The binder covers a patch of the bacterial transcription elongation factor GreA where short stretches of helix meet several loops. Methionine, phenylalanine, leucine and proline side chains make much of this surface hydrophobic, with acidic and basic residues among them.

Target sequence: MKARILKKFEDEIHQLDKELKTELPREILRAREMGDLRENAEYQAAKERQRLVESRISMLQKRVSEISLMNLDKIPHDKVGFGSRVTLKDEQGQTIVYQLVMPEDAAPEQGMISTASPIGRALVNKGEGDEVVVTTPNGKREFGIVKLTTLHDEDGDKA

The starting design, a 63-residue minibinder: SEEYNDELMGMLAEADRLIMQGRLEEARRILEEVKRRGSDEAAIEQFLYMLQIRLEVAIRAQQ

All structures and outcomes here come from a structural model, so they are plausible predictions that no experiment has checked.

At the start, the binder's third helix supplies most of the interface, with help from the first helix and a loop. Each round makes one or more substitutions in the working design, meaning the best design so far, and is judged against it.

Round 1 tries Gln46→Trp in the binder's third helix, and the result is expected to be a weaker binder. The glutamine lies against the target's Gly81 and Phe82 and hydrogen bonds to the Phe82 backbone. Tryptophan keeps those neighbours and also reaches the target's Ile75, Pro76 and Val124, but the hydrogen bond disappears, and the binder's Tyr49 loses touch with the target's Met70. The extra hydrophobic surface apparently does not repay those losses, so Gln46 stays.

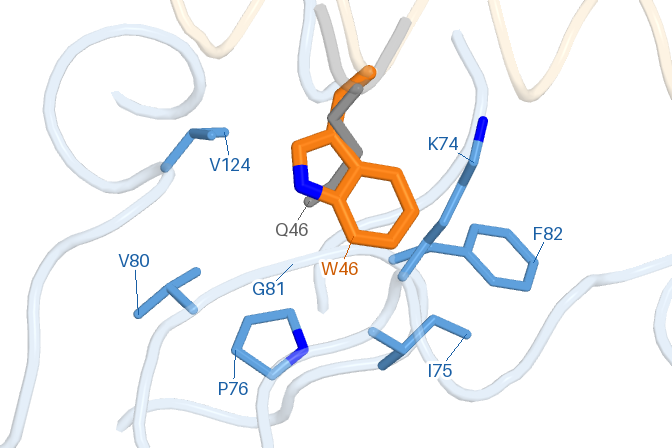
Gln46→Trp, with the old side chain in gray, the new one in orange and target residues in blue, including Ile75, Pro76, Gly81, Phe82 and Val124. Each close-up shows one of several predicted models, with close polar atoms joined by dashes; the text follows the consensus of the predictions, so the two can differ.

In round 2, Tyr49→Glu, one turn along the same helix, gives what is expected to be a weaker binder. Tyrosine rests on the target's Met70 and Lys74 and hydrogen bonds to the backbone of Asn71. Glutamate keeps only the contact with Lys74, and forms no salt bridge despite their opposite charges. The binder's Ile53 picks up Met70, which seems too little compensation.

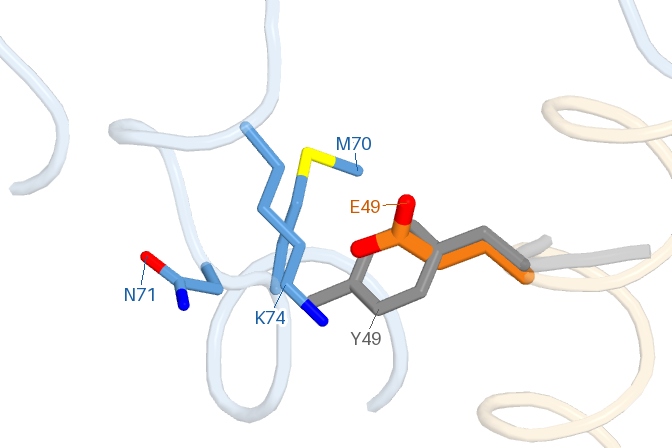
Tyr49→Glu beside the target's Met70, Asn71 and Lys74.

Round 3 makes Tyr49→Ala, and a weaker binder is again expected. Alanine has no lasting contact with the target, although the binder's Ile53 once more meets the target's Met70. Since a neutral replacement also does worse, the likely problem in both rounds is the loss of the tyrosine's ring and hydrogen bond. Tyr49 is kept.

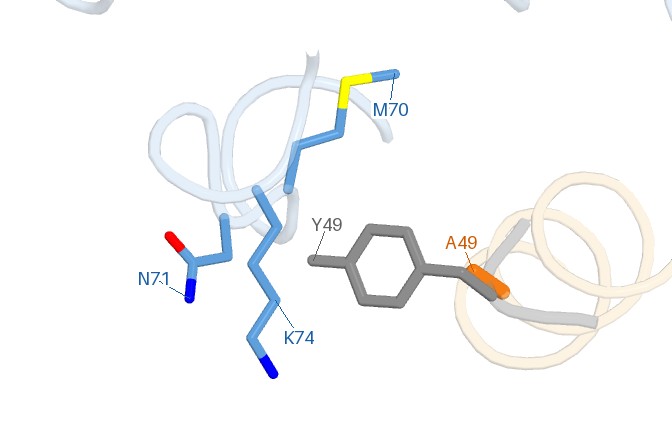
Tyr49→Ala with the target's Met70, Asn71 and Lys74.

Round 4 moves to the first helix with Ala13→Leu, which is expected to make a stronger binder. Alanine has no consistent contact across the interface, whereas leucine reaches the target's Pro103. A proline ring offers a small nonpolar face, and covering it with a branched hydrocarbon probably explains the gain. Leu13 joins the working design.

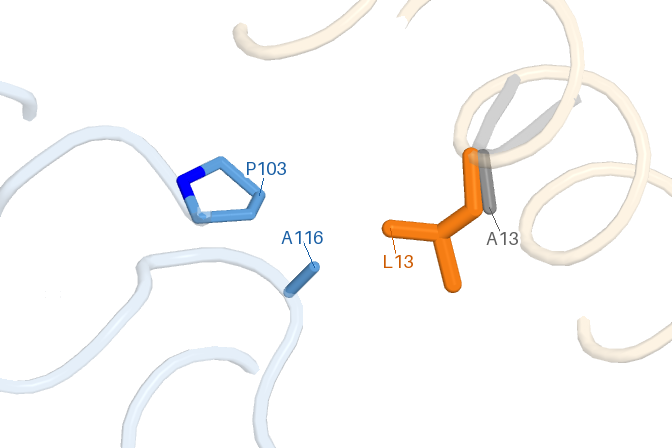
Ala13→Leu near the target's Pro103 and Ala116.

Glu56→Arg, late in the third helix, comes in round 5 and leaves expected binding about the same. The glutamate leans on the target's Leu69, while arginine finds no regular partner. Neither that contact nor the sign of the charge seems to matter much, and Glu56 stays.

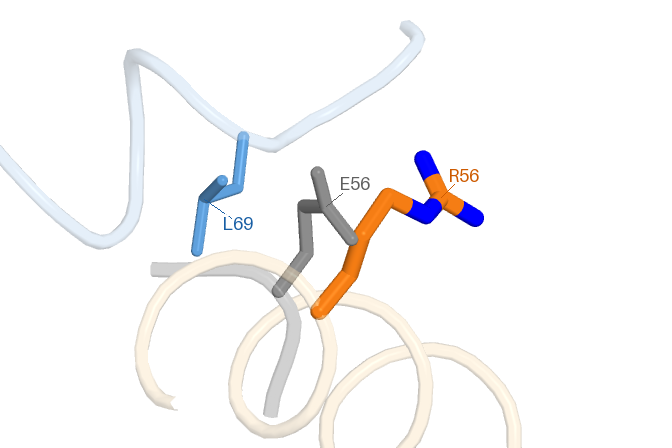
Glu56→Arg and the target's Leu69.

With Asp16→Leu in the first helix, the round 6 variant is expected to be neither a stronger nor a weaker binder. The aspartate sits close to the target's Glu104, where like charges should repel. Leucine removes that charge and touches the target's Pro103, but the binder's Tyr49 comes away from the target's Met70. The gains and losses may cancel, and the substitution is not carried forward.

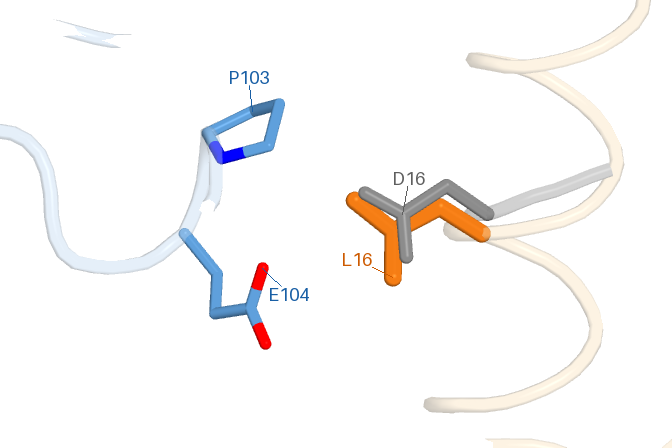
Asp16→Leu beside the target's Pro103 and Glu104.

Round 7 puts Glu41→Leu into the loop before the third helix, and the expectation is a weaker binder. Glutamate forms a salt bridge with the target's Arg121, which also pairs with the binder's Asp6. Leucine cannot make that bridge and finds nothing else to hold, and the contact between binder Tyr49 and target Met70 goes as well. The lost charge pair is the likeliest cause, so Glu41 remains.

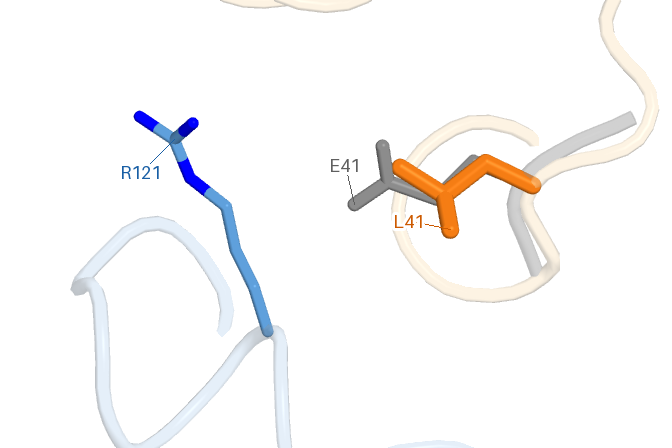
Glu41→Leu with the target's Arg121.

Round 8 returns to the first helix with Asp16→Asn, and this variant is expected to be a stronger binder. Asparagine is nearly the same size as aspartate, but its neutral amide can donate a hydrogen bond, and it makes one to the target's Glu104. Elsewhere, the binder's Ile53 gains the target's Met70, while its Gln46, Tyr49 and Leu51 stop packing against the target's Phe82, Met70 and Met102, respectively. Leucine also removes the charge at position 16 without a net benefit, which suggests that the new hydrogen bond matters. Asn16 is carried forward with Leu13.

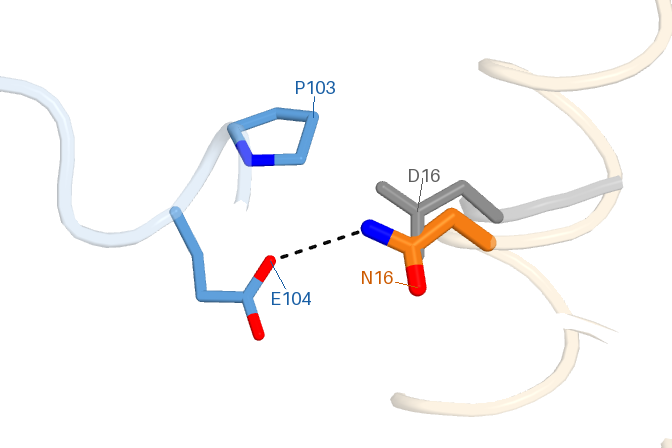
Asp16→Asn near the target's Pro103 and Glu104.

Round 9 combines Ala42→Pro and Glu56→Arg, toward opposite ends of the third helix, for a binder expected to be about equally strong. Proline touches the target's Asn125 as alanine does, and arginine only grazes the target's Leu69, where glutamate rests against it. The interface gains nothing obvious, and neither substitution is kept.

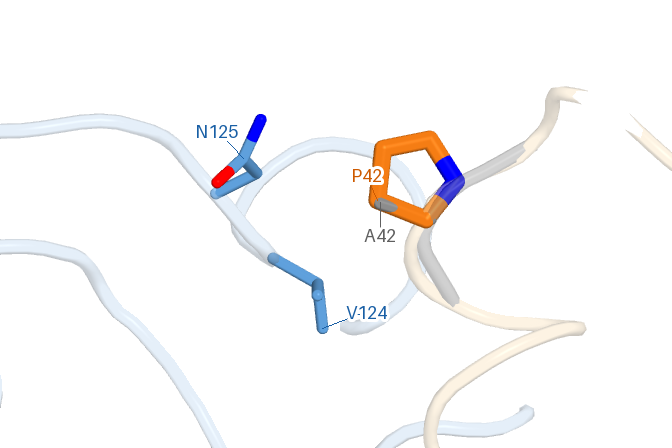
Ala42→Pro beside the target's Val124 and Asn125.

In round 10, Asn16→Arg is expected to produce a much weaker binder. The local contacts look attractive: the hydrogen bond to the target's Glu104 becomes a salt bridge, and the long side chain lies on Pro103. However, the binder's Leu13 loses its own contact with that proline. Arginine may be crowding out a useful neighbour, though the contacts alone do not explain so large a drop. Asn16 stays.

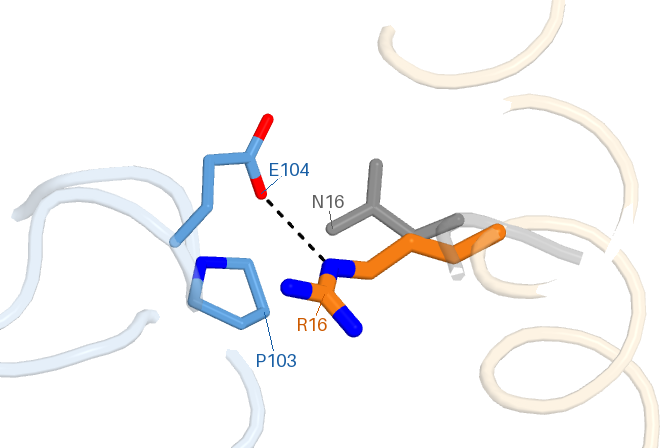
Asn16→Arg with the target's Pro103 and Glu104.

Round 11 tests Ala42→Pro alone, with no real change in expected binding. Either residue sits against the target's Asn125. Proline is often tolerated in the first turn of a helix, where its missing backbone NH costs little, and that may be why it is harmless here. The working design keeps alanine.

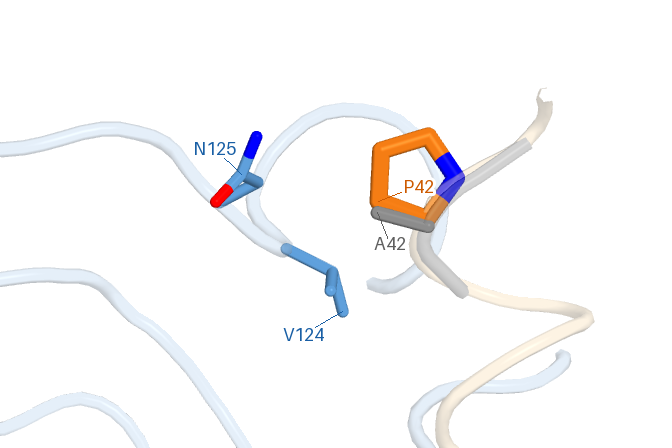
Ala42→Pro next to the target's Val124 and Asn125.

Round 12 brings Glu14→Arg in the first helix, and the variant is expected to bind about as well as the working design. Neither side chain engages the target in any sustained way, so the reversed charge presumably has little to act on. Glu14 is retained.

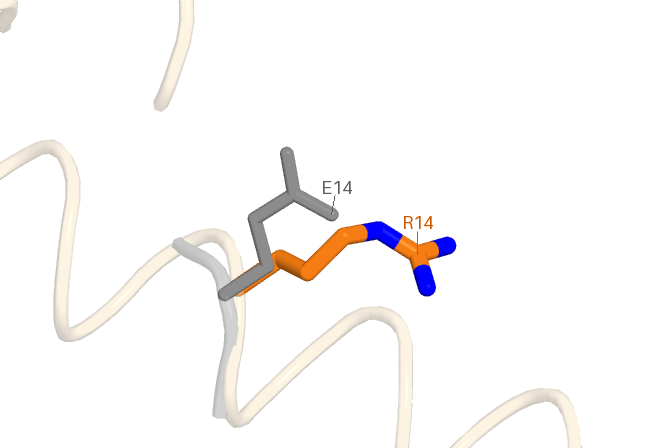
Glu14→Arg, with no target residue near enough to be drawn.

Ile53→Arg, in the third helix, is the substitution in round 13, and it is expected to give a binder of similar strength. Isoleucine contacts the target's Glu66, Leu69 and Met70, of which arginine keeps only Leu69. The binder's Glu56 also leaves Leu69, and its Val57 leaves the target's Ser65 and Glu66. The contacts do not explain why these losses cost so little. Ile53 stays in place.

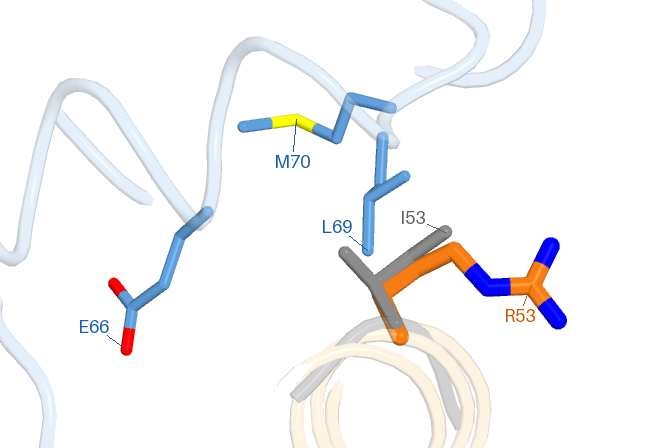
Ile53→Arg among the target's Glu66, Leu69 and Met70.

Round 14 pairs Leu13→Asp in the first helix with Ala42→Gln in the third, and together they are expected to make a weaker binder. In the working design, Leu13 now covers the target's Ala116 as well as Pro103, whereas aspartate hardly reaches either. Glutamine preserves alanine's contact with the target's Asn125. A short, charged side chain facing a nonpolar patch is the more plausible cause, but this round cannot separate the two substitutions. Both are dropped.

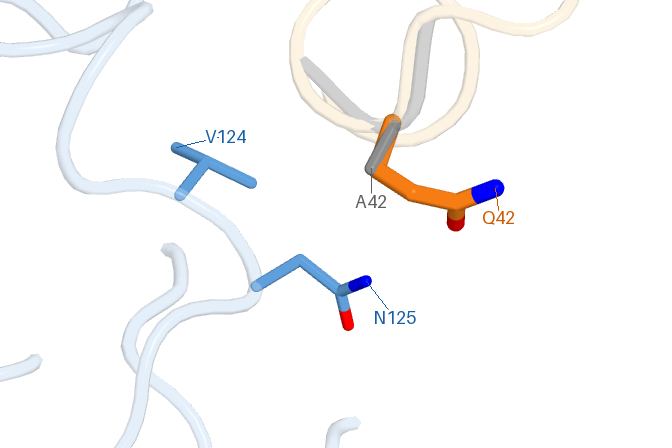
Ala42→Gln with the target's Val124 and Asn125.

Round 15 changes the third helix with Phe47→Leu and Arg54→Lys, and a stronger binder is expected. Phenylalanine spans the target's Met102, Pro103 and Ala116, while leucine touches only Pro103. Arginine forms salt bridges with the target's Glu66 and Glu104 and lies against Met102, but it also sits near the target's positively charged Arg63. Lysine keeps just the Glu104 bridge. Meanwhile, the binder's Gln46 settles back against the target's Phe82.

The prediction therefore improves even though both new side chains touch less of the target. Relief of the repulsion from Arg63 could contribute, as could an easier fit for the smaller residues, but neither substitution is tested alone. Leu47 and Lys54 enter the working design together.

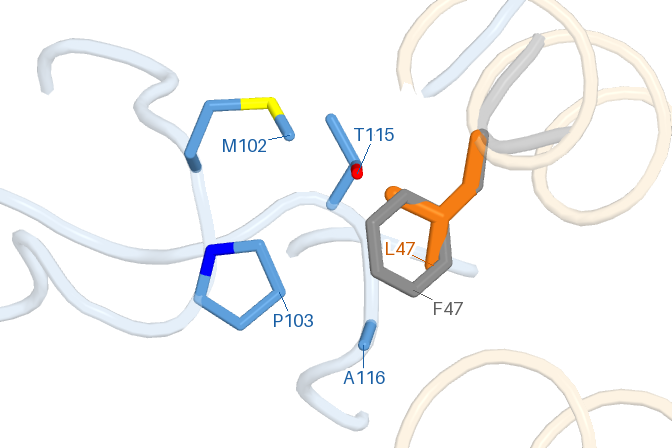
Phe47→Leu near the target's Met102, Pro103, Thr115 and Ala116.

Round 16 applies Glu56→Arg to this updated design, and expected binding is essentially unchanged. Glutamate's contact with the target's Leu69 dwindles to a light touch with arginine. This agrees with rounds 5 and 9 in suggesting a tolerant position, and Glu56 is left as it is.

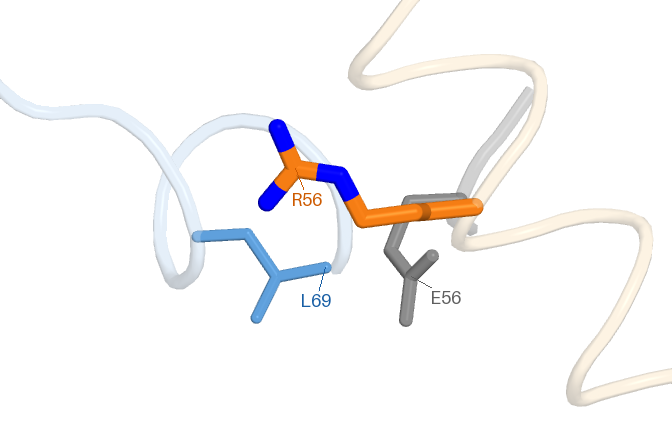
Glu56→Arg beside the target's Leu69.

In round 17, Ala43→Ser near the start of the third helix yields a binder expected to be on a par with the working design. Both residues fit against the target's Arg121 and Val124. There seems to be room for a hydroxyl but no reward for it, so Ala43 stays.

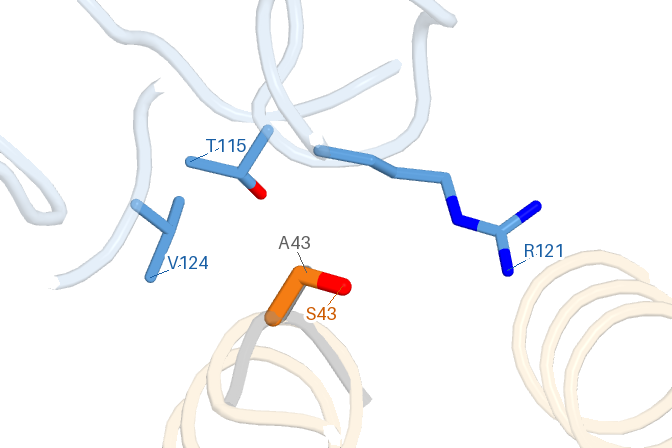
Ala43→Ser with the target's Thr115, Arg121 and Val124.

Round 18 tries Ala43→Asp, and the variant is expected to be a weaker binder. Aspartate keeps alanine's contacts with the target's Arg121 and Val124 and adds a salt bridge to the arginine. At the same time, the binder's Glu41 loses its bridge to Arg121, and its Leu47 comes off the target's Pro103. The new acid appears to compete with an existing one and to disturb nearby packing in a way that neutral serine does not. Alanine is kept.

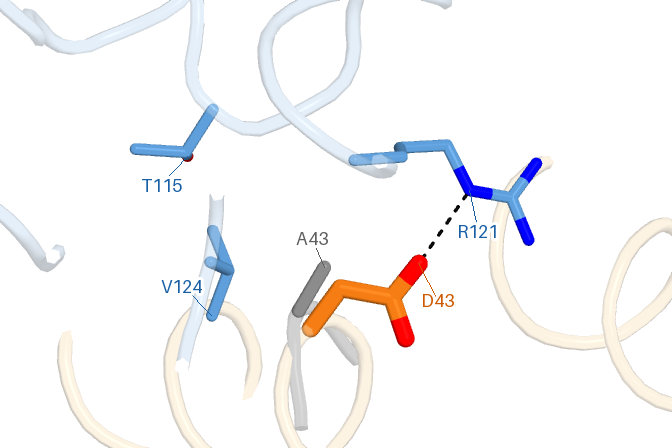
Ala43→Asp beside the target's Thr115, Arg121 and Val124.

Round 19 combines Tyr49→Gln and Lys54→Tyr in the third helix, and the result is expected to be a far weaker binder. In the working design, Tyr49 hydrogen bonds to the backbone of the target's Asn71 and rests on Lys74, while Lys54 pairs with the target's Glu104. The variant cannot be placed reliably on the target, so its new contacts are unknown. Removing both sets of interactions at once may be too much, but the share due to each is unclear. Neither substitution is adopted.

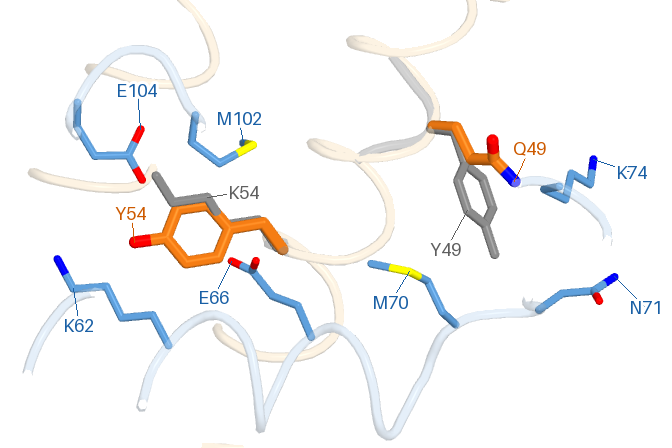
Tyr49→Gln and Lys54→Tyr laid onto the earlier design's pose, with target residues including Glu66, Met70, Asn71, Lys74, Met102 and Glu104.

The best design overall is the one from round 15, carrying Ala13→Leu, Asp16→Asn, Phe47→Leu and Arg54→Lys. It is expected to be a far stronger binder than the starting design, and its interface is modelled with confidence.

Final sequence: SEEYNDELMGMLLEANRLIMQGRLEEARRILEEVKRRGSDEAAIEQLLYMLQIKLEVAIRAQQ

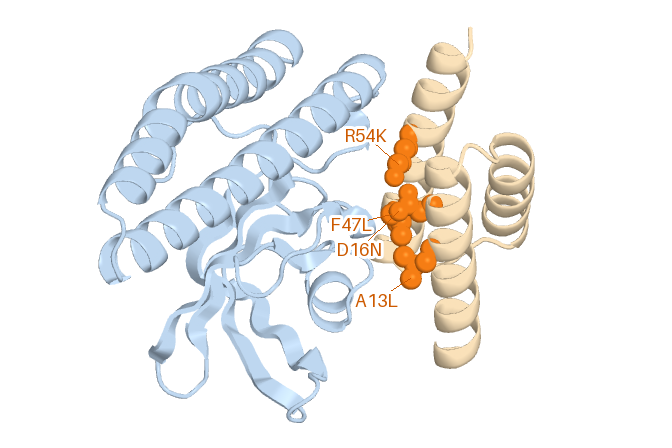
The whole final complex, with the target in pale blue, the binder in pale orange and the side chains that differ from the start as orange spheres.

For this face of GreA, the predictions favor a third helix that combines packing with hydrogen bonds to the target's backbone: binder Gln46 to Phe82, and binder Tyr49 to Asn71. The binder's Met50 lies against the target's Met70, Phe82 and Met102, although its importance is untested. Around the target's Pro103 and Glu104, they favor a hydrophobic residue such as leucine at binder position 13, a small neutral hydrogen bond donor at 16, and leucine at 47 together with lysine at 54. At the target's Arg121, they favor an acid at binder position 41, alongside the untested Asp6, and a small uncharged residue at 43.

Binder positions 14, 42, 53 and 56 each tolerate the single substitution tried alone there. The predictions argue against trading the backbone hydrogen bonds for bulk, removing Tyr49, or placing arginine at 16 or aspartate at 43, where a new salt bridge comes at the expense of a neighbour's contact.